# Reading the interface between a minibinder and PrtN

The surface covered by this binder lay mostly along one helix of the pyocin activator protein PrtN from Burkholderiaceae, with a neighbouring patch near the protein's C-terminus. It mixed leucines and alanines with positively charged lysines and arginines. The structures described here and all effects on binding were computed rather than measured.

Target sequence: MKSLDQLTKELCNQYGDFMKTTEVAIRLRSHPNTVKKIPESELPRRRRLGRGGCVFLTESVARYIVDHHYPHVSSTDNRLVSAVLIGSPTPLGDTTAERLRAVGKDAAKLLLQLSREYKSLPFEGDLALHKLGVDRDRGEQQLQSLTDNALLDVDVLGFFTIKPETRKDLNDANGGWL

Starting binder: SNEAEQLADASIDAMEKKLGKNLTPEQFKKYKKKLEELAKKGDVKILQNMLNFLEGFDPGDEDDEYLFNFFMNAPQ

Predicted structure:
């Protein structure tokens, strides 16, 4: 339930006042050609003479997303990462090791993949699962299990972040940077 | 208890079968001792989860190896 104002601020912080077709395509999870075909009455754009290409007013993109209920901003750069958690999970164990054992191997491996891809940055669940090639239904269950076991946080905007203590424990034990 | 000890023994057996080629005798002895210590604590749930992990362990998978090293070397 992100407001238009919240999404507009988020997109403007990430892309500025105007977005390129490719940037809009990422946010809509669509091919750039699909974005170009959206009617101008639904998604206004400015066309540049000569070399072509379109720019989209970022506020208009935010309005389109809100009106069509698309998933929100990817986690590549989100300054709202730690604003507020929606409900605290009840952890099943006290240590990161206990939590990782409890979620099972497949969910634990998903967490490793998420940590390599996103590090400390926020991410959208369905976009991350798509990027990592994980089945959506199974991946959603795994994300829920990771959240329930306090390995992920979810903010008020619906973005996931790997808890800093989890990343620290993983890195300390393996001597590696994730 | 007896259940925790049985789970630890099963975990040690699984570790030998899946990782025996990859562990030095020194490493194997160290990790065996850690599993035995968990059995002394009687934590059946931790040992059951560890056995499940080891039975599914794929020696060619870097993430499985990463998790194994984490479970054996991180604070319990």
């Amino acid at each position: 339930m992100k407001s238009l104002d919240q999404l507009t601020k988020e997109l403007c912080n990430q892309y500025g006042d105007f977005m390129k077709t490719t940037e809009v395509a990422i946010r809509l999870r669509s091919h750039p050609n699909t974005v170009k075909k959206i009617p101008e009455s639904e998604l206004p754009r400015r066309r540049r003479l000569g070399r072509g290409g379109c720019v989209f007013l970022t506020e208009s993109v935010a309005r389109y997303i809100v009106d069509h209920h698309y998933p929100h901003v990817s986690s590549t750069d989100n300054r709202l990462v730690s604003a507020v958690l929606i409900g605290s999970p009840t952890p099943l164990g006290d240590t990161t090791a206990e939590r990782l054992r409890a979620v099972g191997k497949d969910a634990a491996k998903l967490l490793l993949q998420l940590s390599r891809e996103y590090k400390s940055l926020p991410f959208e669940g369905d976009l991350a699962l798509h990027k990592l090639g994980v089945d959506r239904d199974r991946g959603e269950q795994q994300l829920q299990s990771l959240t329930d076991n306090a390995l992920l946080d979810v903010d008020v905007l619906g973005f996931f972040t790997i808890k800093p203590e989890t990343r620290k424990d993983l890195n300390d034990a393996n001597g590696g940077w994730l | 208890s007896n259940e925790a000890e049985q789970l630890a023994d099963a975990s040690i057996d699984a570790m030998e079968k899946k990782l025996g080629k990859n562990l030095t005798p020194e490493q194997f002895k160290k990790y065996k001792k850690k599993l035995e210590e968990l059995a002394k604590k009687g934590d059946v749930k931790i040992l059951q989860n560890m056995l499940n992990f080891l039975e599914g362990f794929d020696p060619g998978d870097e993430d499985d190896e990463y998790l194994f090293n984490f479970f054996m070397n991180a604070p319990q």

The binder had 76 residues, and every residue numbered higher than that belongs to the target. In the starting model, binder helix 3 lay against target E98, R101 and K105. Helix 4 ran from the basic residues K109 and R116 across a nonpolar stretch that included L112, A108, L100 and A97. Each trial changed the best design so far, called the reference, and was compared with it.

## The nonpolar face of helix 4

Trial 1, L67→F, was predicted to bind far more weakly. In the reference, this helix 4 leucine packed against target A108 and L112, but the variant could not be placed on the target with confidence. A rigid ring may have been too bulky for the space between the helices. The starting design remained the reference.

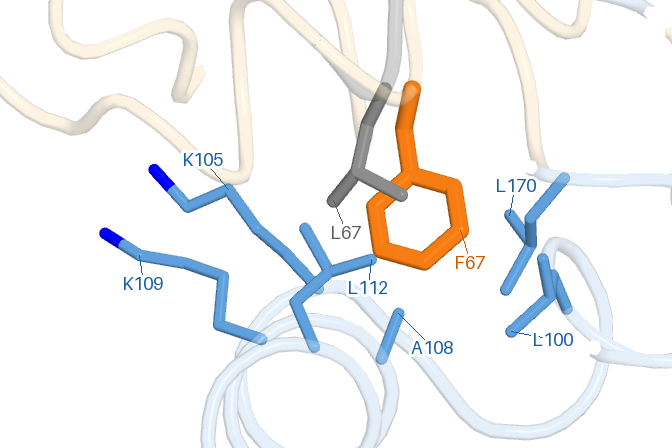
L67→F overlaid on the earlier pose near target A108 and L112, with the old side chain gray, the new one orange and target residues blue. The close-ups each come from a single predicted structure, whose polar contacts are dashed; a bond that most other predictions lack is treated as absent in the text.

Trial 2 combined L67→N with F71→L, and the calculation strongly disfavored it. One helical turn from L67, F71 had rested on target A97, L100 and R101. No reliable pose emerged for the variant. Asparagine brought a polar amide to a nonpolar site and leucine offered less surface than the ring, so either could have been responsible. Neither was kept.

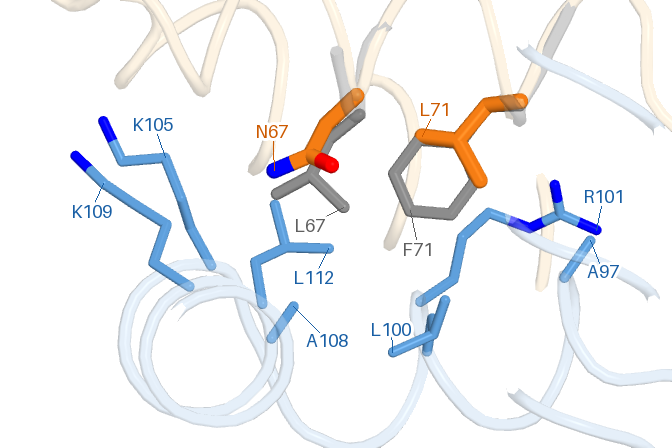
L67→N and F71→L overlaid on the earlier pose, with target A97, L100, R101, A108 and L112.

## Helix 3 beside K105

Trial 3, G56→D, was predicted to bind much more tightly. The helix 3 glycine had reached target K105 only through a backbone hydrogen bond. Aspartate preserved that bond and added a salt bridge to the same lysine. The gain plausibly came from placing negative charge beside a basic residue, at a position that previously had no side chain. This design became the reference.

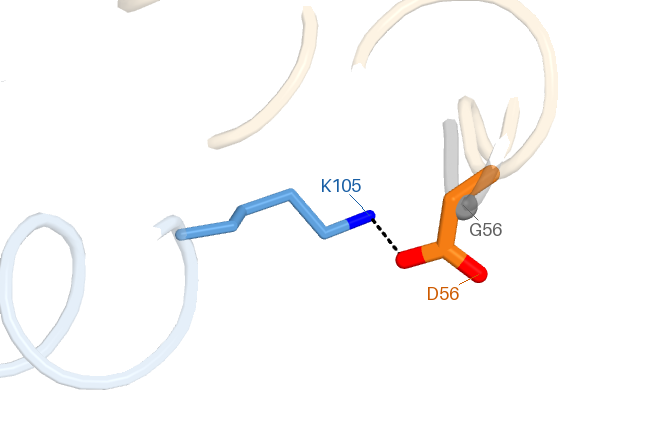
G56→D beside target K105.

## Helix 4 along L112 and L100

In trial 4, D63→Q with L67→V was predicted to be severely damaging. D63, early in helix 4, had packed against target K109 and L112 and formed a salt bridge with R116. Glutamine removed the charge, while the shorter valine may have fallen short of A108 and L112. The variant's position was too uncertain to assign contacts, and the pair was dropped.

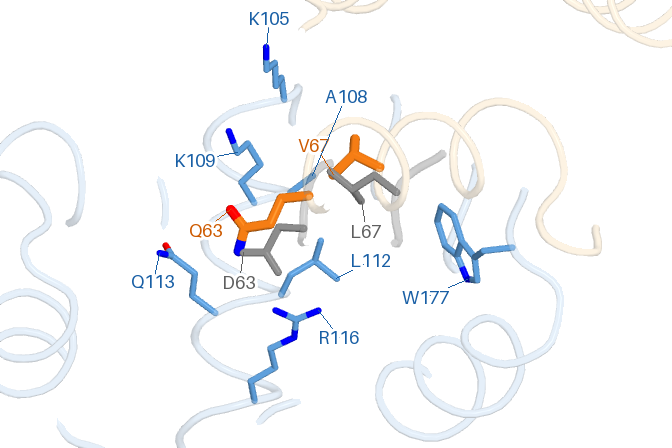
D63→Q and L67→V near target A108, K109, L112 and R116.

Trial 5 paired L67→I with F70→L and was also predicted to bind far more weakly. F70 had sat where the two target segments met, touching T96, A97 and L100 on one side and D169, L170 and A173 on the other. No dependable pose was found. Both substitutions preserved hydrophobicity, which suggested that shape mattered at one or both sites: isoleucine branches closer to the backbone than leucine, and leucine lacks a flat ring. The reference stood.

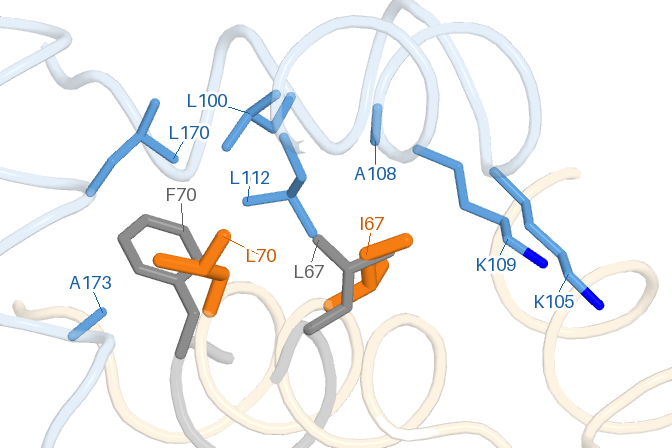
L67→I and F70→L among target L100, A108, L112, L170 and A173.

## Around R101 and K105

The calculation strongly disfavored trial 6, I46→N with N49→D. Both helix 3 residues had packed against target R101, and the variant had no well-defined placement. An arginine offers a stretch of hydrocarbon as well as a charge, so losing isoleucine's nonpolar contact may have been costly. The aspartate could equally have contributed, and both were discarded.

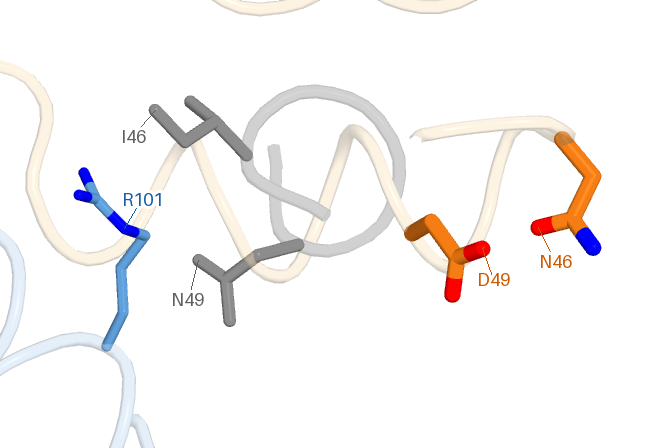
I46→N and N49→D overlaid on the earlier pose beside target R101.

Trial 7, F71→Y, was predicted to be highly damaging. The tyrosine still packed against target L100 and R101 and gained a backbone hydrogen bond with R101, but it lost contact with A97. Helix 3 shifted its contacts too: I46 and N49 reached target A102, N49 left R101, and binder K34 came near the like-charged R101. Binder Q76 lost its hydrogen bond to R101, and D64 its packing on K105. The added hydroxyl apparently disturbed the fit well beyond its own site, and phenylalanine was retained.

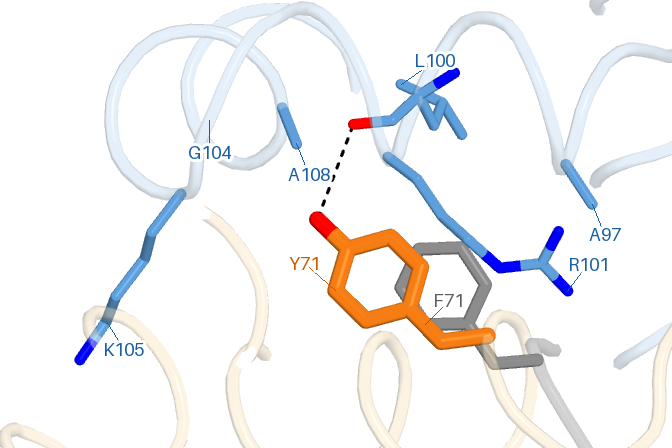
F71→Y near target A97, L100 and R101.

Trial 8 combined N49→H with D56→E and was predicted to bind more tightly. Histidine packed against target R101, as asparagine had. Glutamate kept the backbone hydrogen bond to K105 and the negative charge, but not the salt bridge. The histidine ring may have offered the arginine a better surface, although the contacts did not explain the gain and neither substitution could be credited alone. Both entered the new reference.

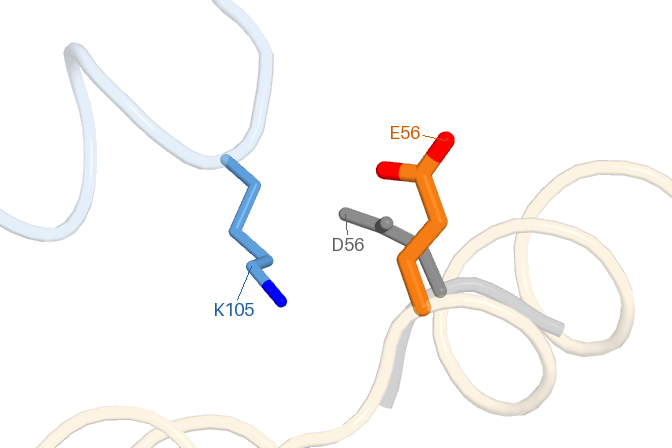
D56→E beside target K105.

In trial 9, I46→G with E56→D was predicted to bind much more weakly. Glycine scarcely reached target R101, and the returning aspartate kept the backbone hydrogen bond to K105 without recovering its salt bridge. Binder M50 now touched R101 and H49 touched A102, while binder D43 approached the like-charged target E98 and Q76 lost its backbone hydrogen bond to R101. Since aspartate had been favored at position 56 earlier, the likelier cause was the glycine, which removed packing and tends to weaken helices. The pair was not kept.

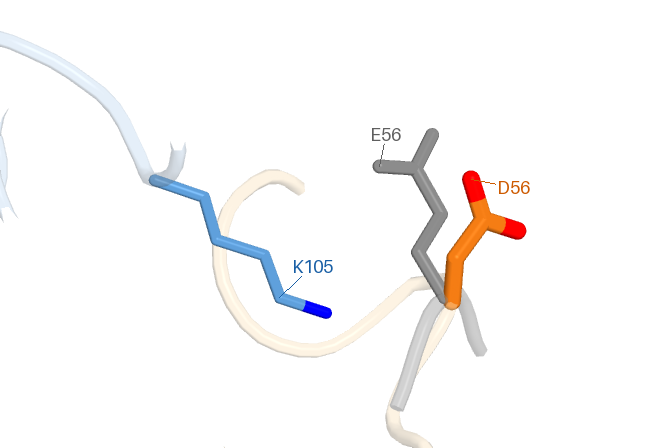
E56→D beside target K105.

## The acidic stretch facing K109 and R116

Trial 10, D61→Q with D63→V, was heavily disfavored by the calculation. D61, in the loop before helix 4, had formed a salt bridge with target K109, and D63 one with R116. The variant could not be positioned reliably. Neutralizing both residues probably weakened the attraction to this basic patch, and valine could not replace a charge pair. Both aspartates stayed.

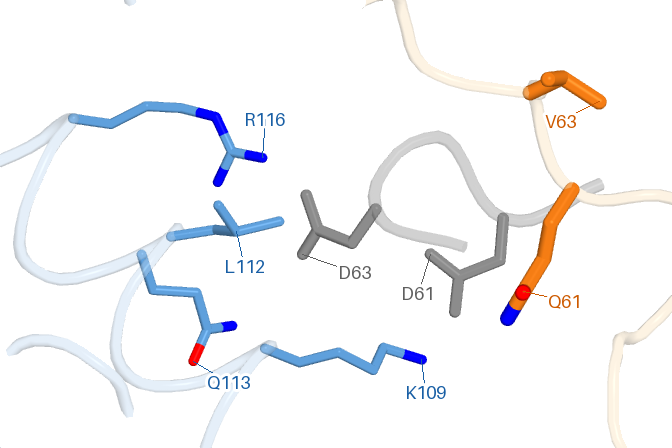
D61→Q and D63→V overlaid on the earlier pose near target K109, L112 and R116.

## The rings beside L170

Trial 11 joined Y66→H to F70→S and was predicted to be severely damaging. Y66, in helix 4, had packed against target L112, L170, N174 and L178 and hydrogen-bonded to the backbone of L170. Both replacements were smaller and more polar, so they probably left much of this surface uncovered. No credible pose was available to check that, and the reference was unchanged.

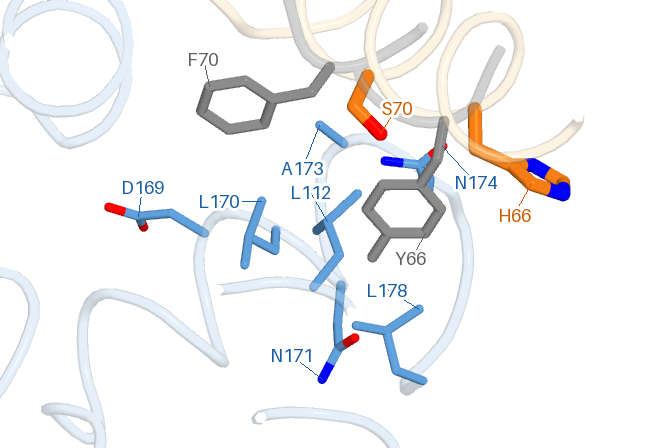
Y66→H and F70→S overlaid on the earlier pose near target L112, L170, A173, N174 and L178.

Trial 12, F70→M, was predicted to bind far more weakly. Methionine kept most of the ring's partners but no longer reached target A173. Binder Y66 lost its hydrogen bond to L170, F71 its contact with A97, and Q76 its backbone hydrogen bond to R101. A new hydrogen bond from binder N69 to target N174 did not compensate. This suggested that phenylalanine both filled its site and held its neighbours in place, and it was retained.

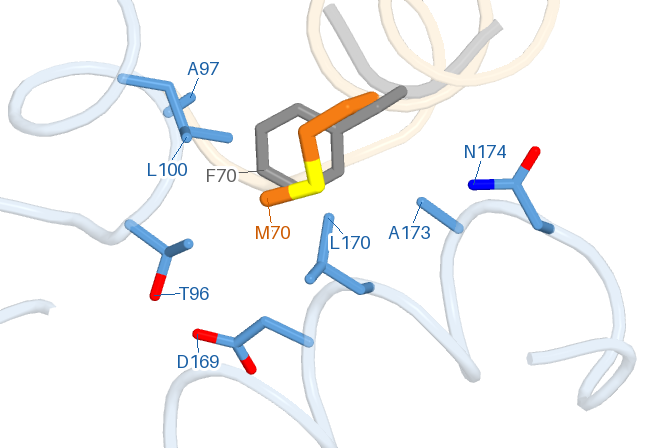
F70→M among target T96, A97, L100, D169, L170 and A173.

Trial 13, Y66→F, was predicted to be tolerated, with essentially no change. The ring still packed against target L112, L170, N174 and L178. The hydrogen bond to L170 disappeared, while contact with W177 and a backbone hydrogen bond with N174 appeared. The hydroxyl therefore seemed dispensable, or its loss was offset. With no gain, the reference kept tyrosine.

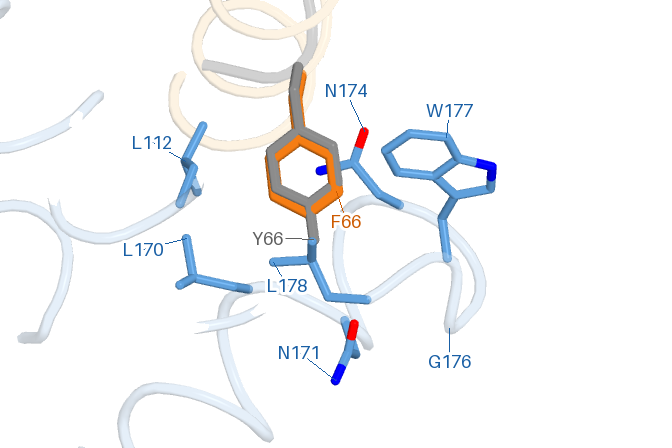
Y66→F near target L112, L170, N174, W177 and L178.

## Helix 4 and its flanks

In trial 14, E62→A with A74→L was predicted to bind much more weakly. In the reference, E62 at the start of helix 4 formed a salt bridge with target R116, while A74 in the following loop only grazed A173. The variant's placement was uncertain. The lost charge, crowding by the larger leucine, or both could explain the result, and neither substitution was adopted.

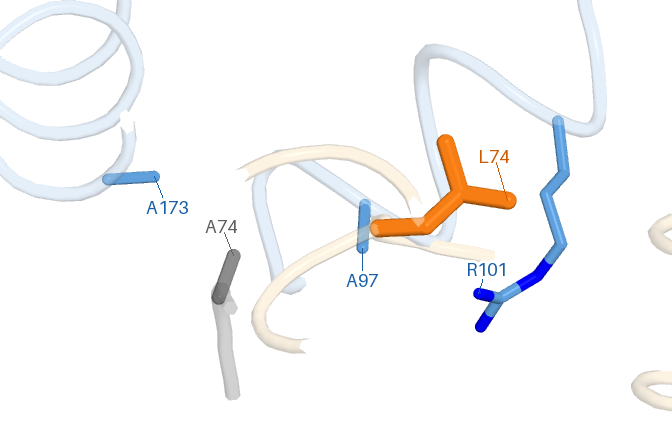
A74→L overlaid on the earlier pose near target A97, R101 and A173.

Trial 15, L67→K with F71→Y, was strongly disfavored and gave no trustworthy pose. Lysine put a positive charge where leucine had met target A108 and L112, on an already basic helix. That was probably a poor match, but F71→Y had been very damaging by itself, so the lysine's share was unknown. Both were dropped.

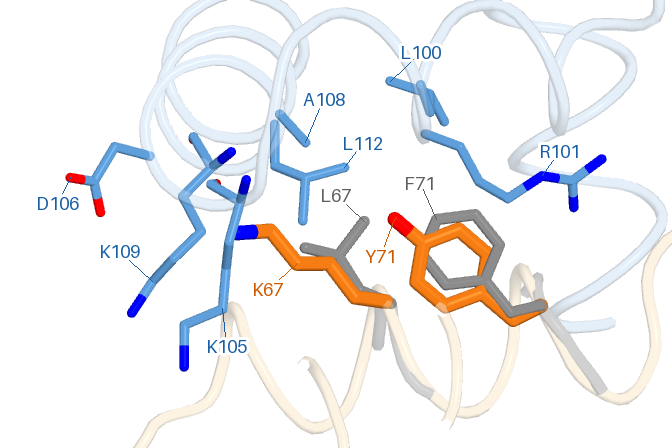
L67→K and F71→Y overlaid on the earlier pose near target L100, R101, A108, K109 and L112.

## The R101 and A173 sides of the site

Trial 16, H49→D, was predicted to be highly damaging. The helix 3 aspartate still packed against target R101 but formed no salt bridge with it. Binder N73 lost contact with target A173, and Q76 lost its backbone hydrogen bond to R101. Carrying the opposite charge was evidently not enough, perhaps because the geometry suited neutral packing better than an ion pair. Histidine remained.

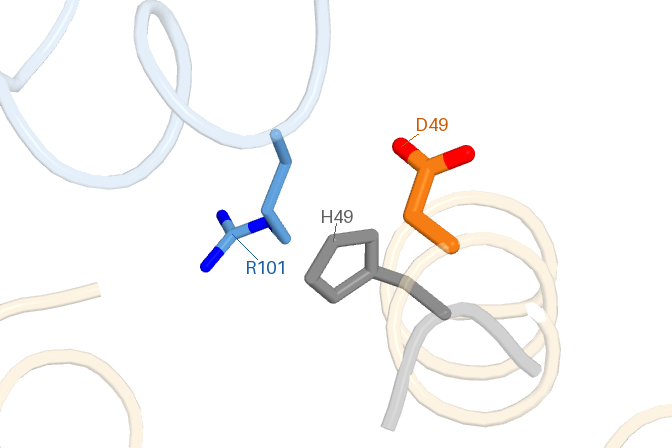
H49→D beside target R101.

Trial 17 combined E62→I with F70→W and was predicted to bind far more weakly. Isoleucine removed the charge that had paired with target R116, and tryptophan may have overfilled the site between L100, L170 and A173. With no reliable pose, the two effects could not be separated, and the reference stood.

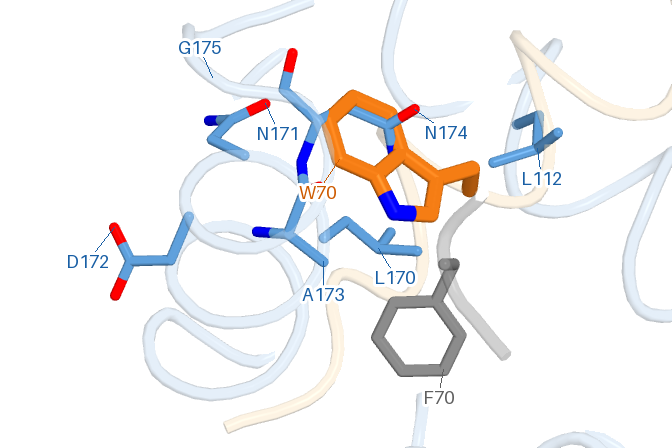
F70→W overlaid on the earlier pose near target L170, A173 and N174.

## The resulting complex

The best design overall came from trial 8 and differed from the start by N49→H and G56→E. Its interface was modelled with confidence, and it was predicted to bind much more tightly than the starting binder.

Final binder: SNEAEQLADASIDAMEKKLGKNLTPEQFKKYKKKLEELAKKGDVKILQHMLNFLEEFDPGDEDDEYLFNFFMNAPQ

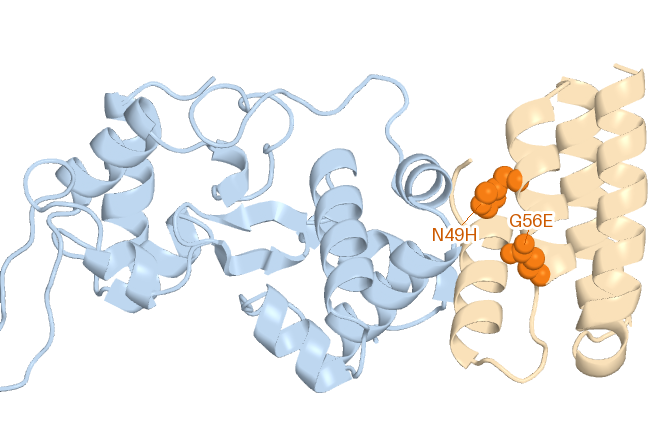
The whole final complex, with the target pale blue, the binder pale orange and the side chains that differ from the start as orange spheres.

## What this PrtN surface asks of a binder

The predictions favored a closely fitted nonpolar face on helix 4: L67 against target A108 and L112, F70 between L100 and L170, and F71 against A97, L100 and R101. Single substitutions at each position were strongly disfavored, even chemically mild ones. Position 66 accepted either tyrosine or phenylalanine.

Around that core, the calculation favored acidic binder residues facing the basic target helix, with aspartate or glutamate at 56 near K105 and with D61, E62 and D63 toward K109 and R116. The evidence for the latter three came only from paired substitutions, and D64, which bridged K105 and K109, was never varied. Against R101, the favored designs used neutral packing, from isoleucine at 46 and histidine or asparagine at 49.

The predictions argued against resizing the core side chains or making them polar, removing the side chain at 46, neutralizing the acidic stretch, and placing aspartate at 49 simply because an arginine lay nearby.